# Reading the interface between a minibinder and RnfH

The target is protein RnfH from Neisseria gonorrhoeae.

Target sequence: MLEIEIVYGLPDRQVLKTMQLAEGTTVRTAALQSGLDGIFENLNLHSAPLGIFGKAVKDDTPLRDGDRIEVYRPLLIDPKEARRKRVQNQEE

Starting binder, the first template: SETKYYLYEFDGREYELNVVIDRGRFYPSIFAVRPGGYVVPLRLLEPKRSVEAALAASIRVIEQ

Predicted complex (target, then binder):
């Protein structure tokens, strides 16, 4: 059995789940079994891009024990506020 | 409730900073930016007294 974590969040709600999964389980299969789409109404687990430890992965990527799956959501930016915090590099 | 969104860059990494404003409280959250215009959760912080305090707390976490 694999011990796997999966994370997803909106600005007001972040969820981390731990799962025990059979050896050979793929990243997409694990995401579909997570139940996150029962918590987050607009989350489509069939199509959301997935990553593991900061790298995007293909759906058929086999999981390893201790992996953390990241369920991607689109960047949400208020255009009126975005410029206040973008120019950190130039001040150094 | 209302949500303010910010983009922040530090040490070559990019973050989405959010402040949820609800009943006079300001709830900061931090998301790490991933390639292709996506984000994943990094940190949810304790509520603060203002948008400015919430952003300062998030930036302090990022710059540690």
């Amino acid at each position: 059995m694999l011990e796997i974590e999966i994370v997803y969040g909106l600005p007001d709600r972040q969820v981390l789940k731990t799962m025990q999964l059979a050896e050979g389980t793929t990243v997409r299969t694990a995401a579909l079994q997570s139940g996150l789409d029962g918590i987050f109404e607009n989350l489509n687990l069939h199509s959301a891009p997935l990553g593991i430890f900061g790298k995007a992965v293909k759906d058929d990527t086999p999981l390893r024990d201790g992996d953390r799956i990241e369920v991607y959501r689109p960047l949400l930016i208020d255009p009126k506020e975005a410029r206040r915090k973008r120019v950190q590099n130039q001040e150094e | 409730s209302e949500t303010k969104y910010y983009l922040y860059e530090f040490d070559g990494r990019e973050y989405e900073l959010n402040v949820v404003i609800d009943r006079g409280r300001f709830y900061p959250s931090i998301f790490a930016v991933r390639p292709g215009g996506y984000v994943v959760p990094l940190r949810l912080l304790e509520p603060k007294r203002s948008v400015e305090a919430a952003l300062a707390a998030s930036i302090r976490v990022i710059e540690q």

All structures here are modelled, and every verdict on binding is a prediction drawn from them, not a measurement.

## The helix and first strand

Q: Ala56 and Ser58, on the binder's helix, make no lasting contact with the target. What does p.Ala56Asn/p.Ser58Met do?

A: By the model, the mutant is about as likely to bind as the template, which stays. Neither new side chain engages the target, which probably explains the tie.

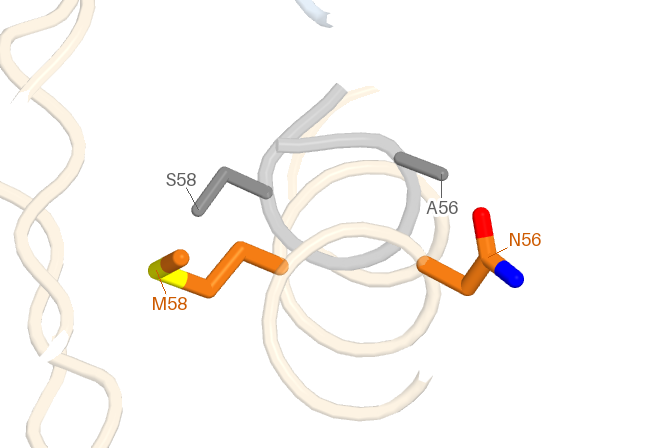
Close-up of p.Ala56Asn/p.Ser58Met, with old side chains gray and new ones orange; target residues, otherwise blue, are too distant to appear. Dashes in these pictures mark polar contacts in a single prediction; the text goes by what most predictions agree on, which may be fewer bonds.

Q: On binder strand 1, Tyr6 rests against target Lys85, while Glu9 grazes target Arg86 and Asn89. How does p.Tyr6Arg/p.Glu9Gln fare?

A: The model finds it less likely to bind. Arg6 forms a salt bridge with target Glu81, and Gln9 brushes target Gln88. Binder Glu14 switches its salt bridge from target Arg86 to Lys85, so the new charge pairs may come at the expense of a better arrangement.

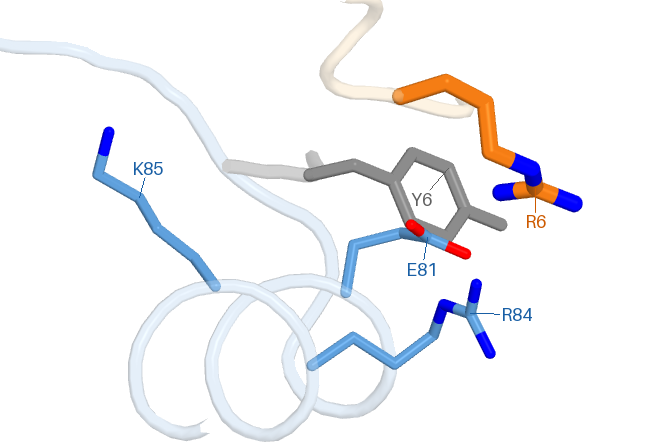
The p.Tyr6Arg substitution beside target Glu81, Arg84 and Lys85.

## The fourth strand

Q: Binder Pro41 lies against target Tyr8 and Gln14, and its neighbour Leu42 just reaches that glutamine. What follows from p.Pro41Phe/p.Leu42Ile?

A: Predicted binding is about as likely as before, and the template stands. Phe41 keeps target Gln14 but loses Tyr8, and Ile42 finds no steady partner. The larger ring seems to add no useful packing.

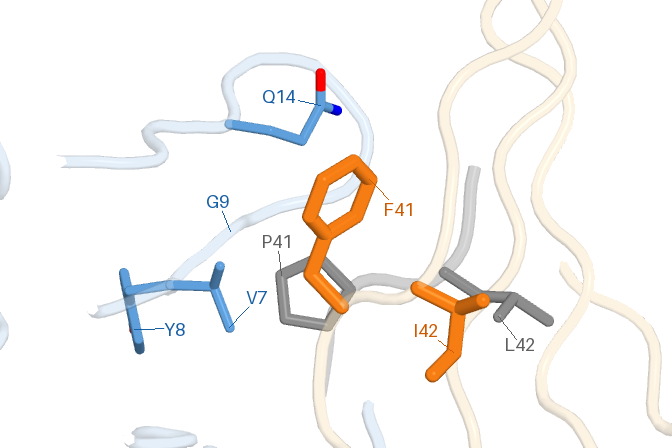
The p.Pro41Phe/p.Leu42Ile substitutions with target Val7, Tyr8, Gly9 and Gln14.

Q: Binder Tyr38 spreads over target Pro49, Tyr72 and Arg73. What is the effect of p.Tyr38Thr?

A: Binding becomes less likely in the model. Thr38 still meets target Tyr72 and Arg73 but misses Pro49, suggesting that it takes a broad ring to cover this patch.

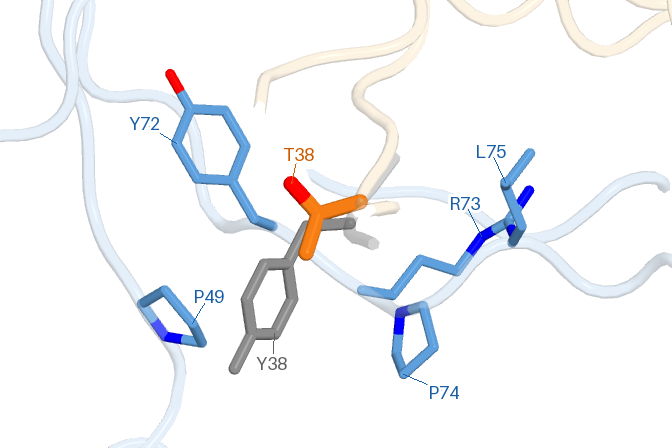
The p.Tyr38Thr substitution among target Pro49, Tyr72, Arg73, Pro74 and Leu75.

Q: Binder Gly37 makes a backbone-to-backbone hydrogen bond with target Leu75. What happens when p.Gly37Asn gives it a side chain?

A: The computed likelihood of binding hardly moves, so the template is unchanged. Asn37 preserves the bond and leans on target Leu75 and Pro79, apparently too little to matter alone.

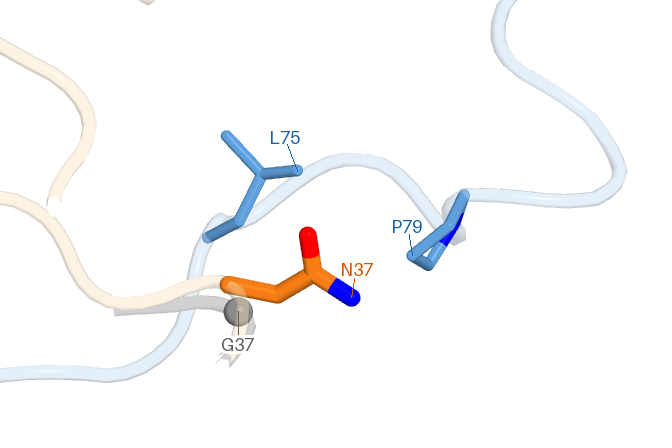
The p.Gly37Asn substitution near target Leu75 and Pro79.

## The first two strands

Q: Binder Phe10, on strand 1, has no steady target partner, and Asn18, on strand 2, touches target Pro11. Where does p.Phe10Thr/p.Asn18Trp lead?

A: This mutant is far less likely to bind, by the model. Trp18 still touches target Pro11 and Thr10 stays uninvolved, but binder Thr3, Tyr5 and Leu7 lose target Pro11, Leu76 and Leu75, respectively. Tryptophan may crowd its neighbours, or removing Phe10 may unsettle the binder's fold.

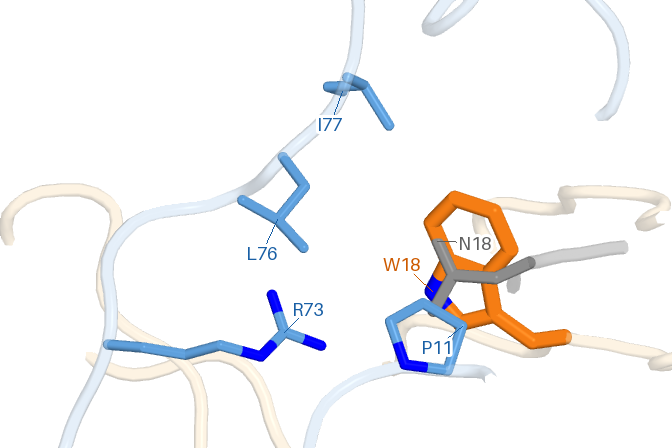
The p.Asn18Trp substitution with target Pro11, Arg73, Leu76 and Ile77.

Q: Binder Tyr6 contacts target Lys85. On strand 2, Glu16 forms a salt bridge with target Arg73, touches Leu75 and hydrogen-bonds to the Leu76 backbone. What about p.Tyr6His/p.Glu16Gln?

A: The predicted chance of binding falls sharply. Gln16 retains the packing and hydrogen bond but, being neutral, loses the salt bridge, while His6 only skims target Pro79. The missing charge is a plausible cause, though the loss of Tyr6 may contribute.

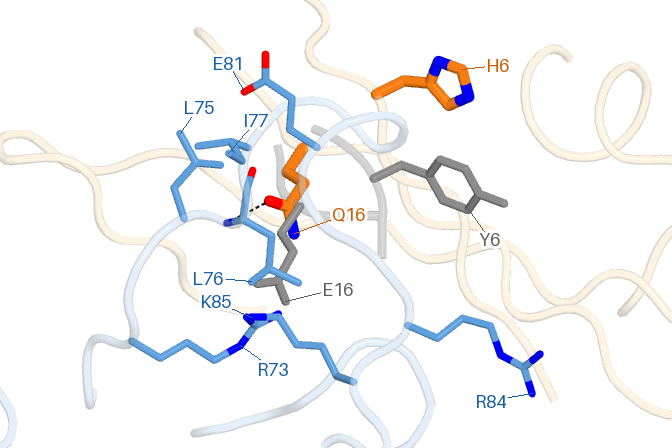
The p.Tyr6His/p.Glu16Gln substitutions with target residues including Arg73, Leu75, Leu76 and Lys85.

## The backbone pairing

Q: Binder Gly37 and Val39 pair with the backbones of target Leu75 and Arg73, respectively, and the valine packs against both. How does p.Gly37Asn/p.Val39Ala compare?

A: It is more likely to bind, by the model, and becomes the template. Both backbone bonds persist, and Asn37 touches target Leu75 and Pro79. Ala39 keeps target Arg73 but releases Leu75, which binder Val33 now meets. Since Asn37 alone changes little, the gain points to Ala39 or the combination; a small side chain may fit this snug spot more easily.

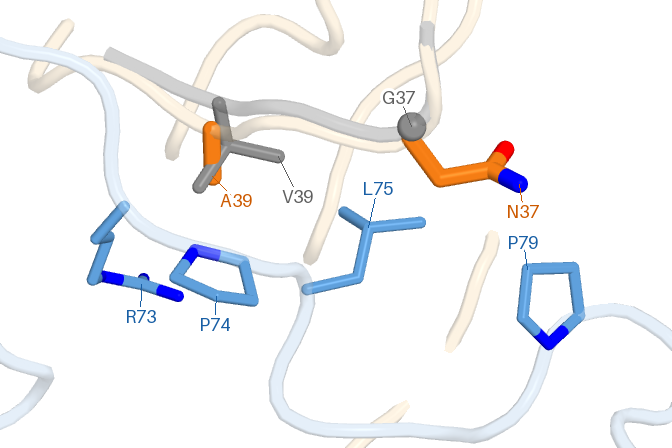
The p.Gly37Asn/p.Val39Ala substitutions along target Arg73, Pro74, Leu75 and Pro79.

Q: Binder Tyr38 covers target Pro49, Tyr72 and Arg73, and Ala39 sits against that arginine. What does p.Tyr38Phe/p.Ala39Leu bring?

A: The model rates binding far less likely. Phe38 adds target Pro74 and Leu39 adds target Leu75, yet binder Glu16 loses its hydrogen bond to target Leu76, and binder Val33 leaves Leu75. Leucine may be too bulky here, although the missing tyrosine hydroxyl could also matter.

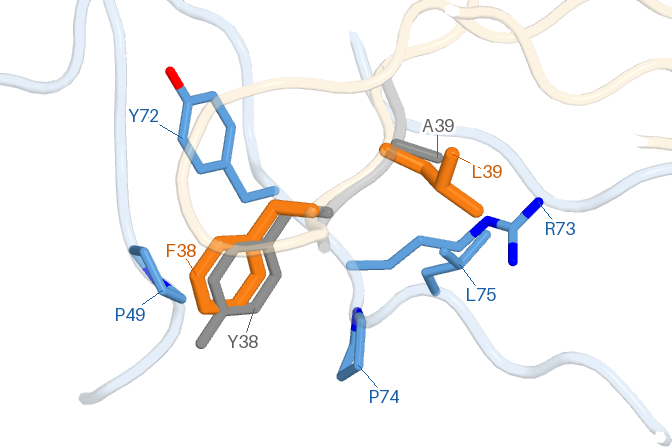
The p.Tyr38Phe/p.Ala39Leu substitutions facing target Pro49 and Tyr72 through Leu75.

## Around target Pro11

Q: Ser29, on binder strand 3, hydrogen-bonds to the backbone of target Pro11, and Val40, on strand 4, contacts target Glu70 and Tyr72. What comes of p.Ser29Ile/p.Val40Leu?

A: Binding is predicted to be far less likely. The model cannot place this mutant reliably, so its contacts offer no explanation. Isoleucine does lack serine's hydrogen-bonding hydroxyl, but either substitution could be responsible.

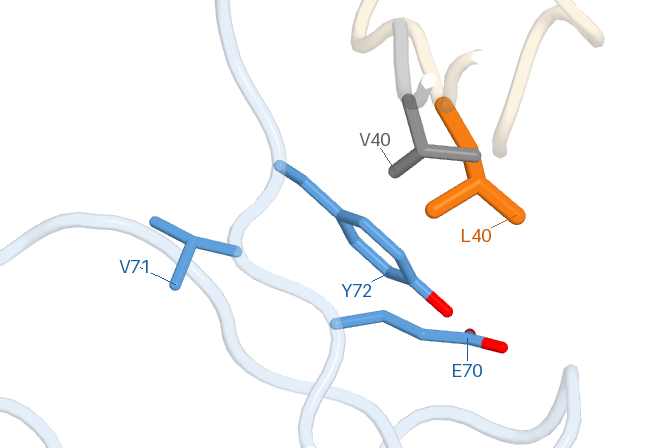
The p.Val40Leu substitution with target Glu70, Val71 and Tyr72.

Q: Binder Ser29 bonds to target Pro11, while Pro41 nestles against target Val7, Tyr8 and Gln14. How does p.Ser29Val/p.Pro41Asn turn out?

A: By the model, it is much less likely to bind than the template. Val29 makes only glancing contact with target Pro11 and Gln14, and Asn41 holds only Gln14. Losing the hydrogen bond, the proline's packing, or both probably accounts for the drop.

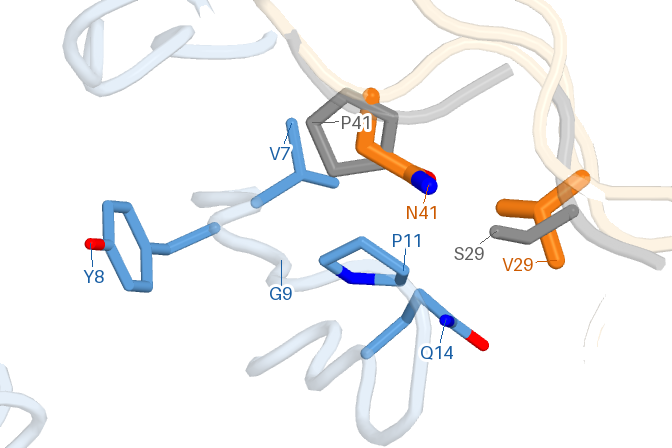
The p.Ser29Val/p.Pro41Asn substitutions near target Val7, Tyr8, Gly9, Pro11 and Gln14.

Q: Tyr5, on binder strand 1, lies on target Leu76 and Ile77, and Ser29 has its bond to target Pro11. What results from p.Tyr5Val/p.Ser29Phe?

A: The modelled likelihood of binding drops steeply. Val5 keeps the tyrosine's partners, whereas Phe29 presses on target Pro11 and Asp12 without the hydrogen bond. Binder Thr3 and Val20 lose target Pro11, hinting that the ring displaces them, though its effect is not isolated.

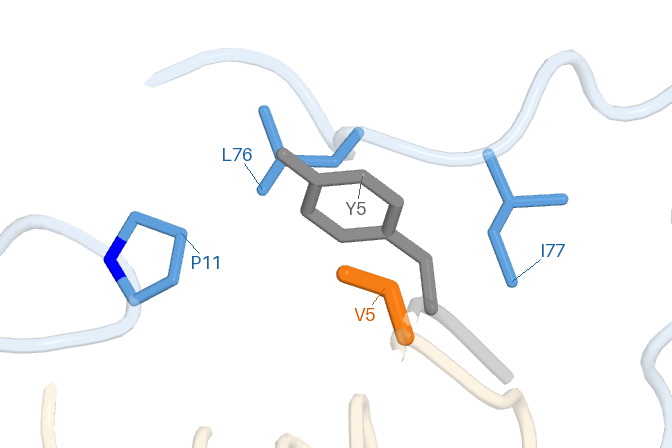
The p.Tyr5Val substitution beside target Pro11, Leu76 and Ile77.

Q: Binder Tyr5 touches target Leu76 and Ile77, and Asn18 touches target Pro11. What does p.Tyr5Ala/p.Asn18Leu change?

A: The mutant is slightly more likely to bind, by the model, and takes over as template. Ala5 keeps target Ile77, while Leu18 spans target Pro11 and Leu76. Binder Glu16 also gains a hydrogen bond to the backbone of target Ile77. Leucine plausibly suits this nonpolar patch and uses room the tyrosine vacates, but neither substitution can be credited alone.

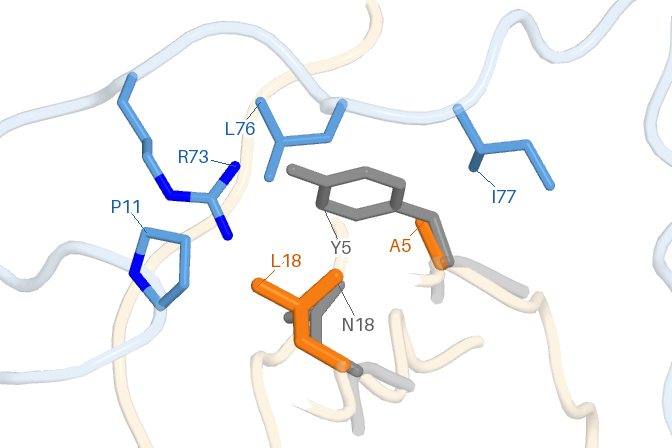
The p.Tyr5Ala/p.Asn18Leu substitutions with target Pro11, Arg73, Leu76 and Ile77.

## The rim and the fourth strand

Q: Glu46, in a binder loop, has no lasting target contact, and Ile59, on the helix, meets target Val87. What is the verdict on p.Glu46Arg/p.Ile59Lys?

A: The model judges binding about equally likely, and the template remains. Arg46 finds no steady partner, and Lys59 merely grazes target Asn89. The isoleucine's contact therefore looks dispensable.

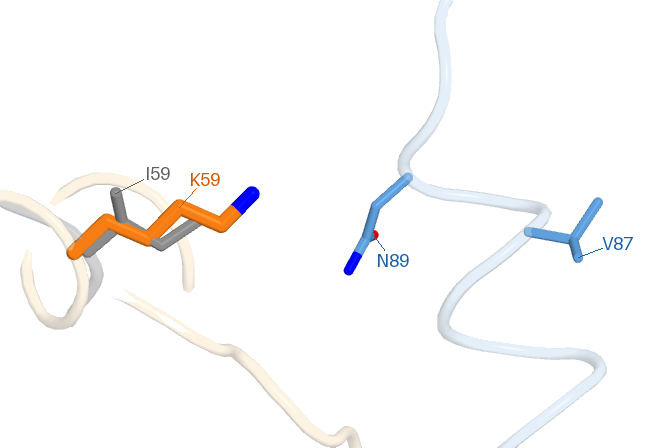
The p.Ile59Lys substitution near target Val87 and Asn89.

Q: Binder Ala39 pairs with target Arg73, and Leu42 brushes target Gln14. How does p.Ala39Val/p.Leu42Tyr perform?

A: It is roughly as likely to bind, by the model, and is not carried forward. Val39 regains target Leu75, and Tyr42 stays marginal. Unless the substitutions offset each other, valine is tolerated here, so alanine's earlier advantage may depend on its surroundings.

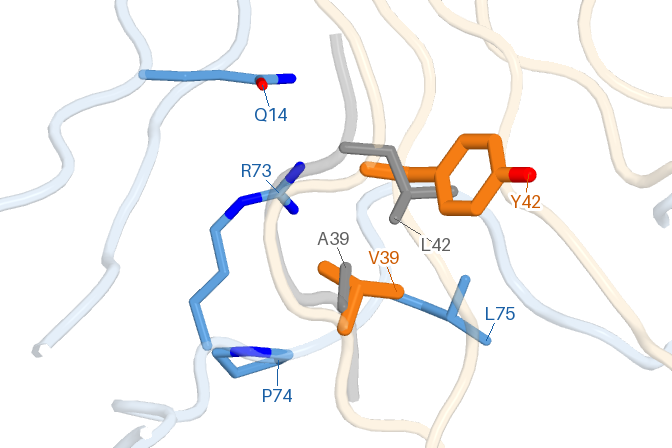
The p.Ala39Val/p.Leu42Tyr substitutions with target Gln14, Arg73, Pro74 and Leu75.

Q: Leu44, on binder strand 4, rests on target Arg13 and Gln14. What happens with p.Leu44Ala?

A: Predicted binding becomes slightly more likely, making this mutant the template. Ala44 scarcely reaches target Gln14, and binder Ser29 and Arg43 lose hydrogen bonds to target Pro11 and Gln14, respectively. These contacts do not explain the gain.

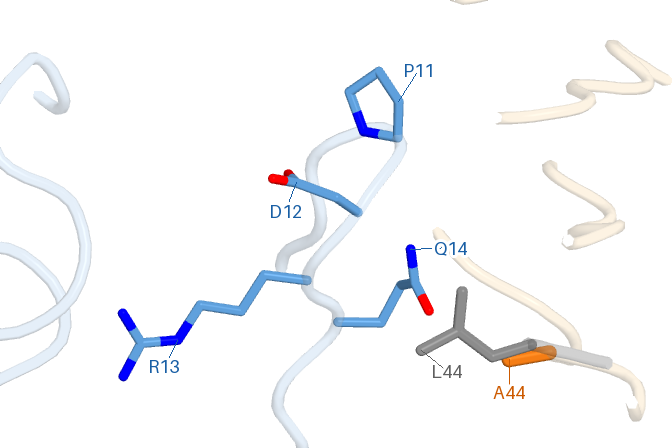
The p.Leu44Ala substitution beside target Pro11, Asp12, Arg13 and Gln14.

## The whole interface

The best design carries p.Tyr5Ala/p.Asn18Leu/p.Gly37Asn/p.Val39Ala/p.Leu44Ala. By the model, it is far more likely to bind than the starting binder, and its interface is predicted with confidence.

Final sequence: SETKAYLYEFDGREYELLVVIDRGRFYPSIFAVRPGNYAVPLRALEPKRSVEAALAASIRVIEQ

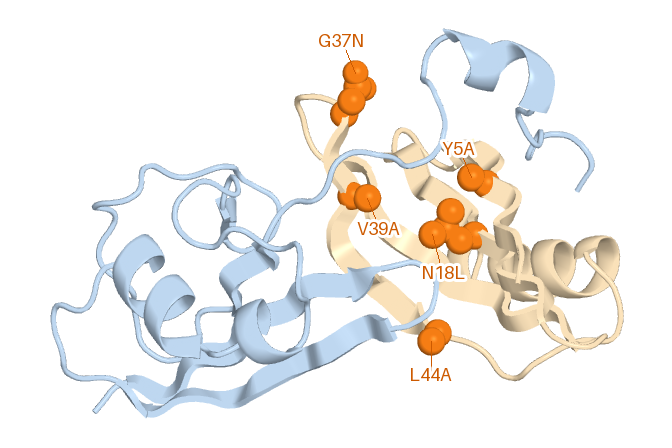
The final complex, with the target pale blue, the binder pale orange and side chains that differ from the start as orange spheres.

The predictions favor a binder strand whose positions 37 and 39 pair with the backbones of target Leu75 and Arg73. Alanine or valine suits binder position 39, and tyrosine at 38 covers target Pro49 and Tyr72. Around this strand, binder Glu16 forms a salt bridge with target Arg73, and binder Arg34, never varied, forms one with target Glu70.

Near target Pro11 and Leu76, the model slightly prefers binder Leu18 together with Ala5. Serine is the safest choice at binder position 29: every mutant with a larger, nonpolar residue there fares far worse, although each carries another substitution. Its small size may matter more than its hydrogen bond, which the best design lacks.

The predictions argue against shrinking binder Tyr38 to threonine and, less certainly because the substitutions come in pairs, against neutralizing Glu16, replacing Tyr6, or placing tryptophan at 18 or leucine at 39. At the rim, the binder's tested helix and loop positions appear tolerant, and alanine at 44 is slightly favored even though it touches less of the target.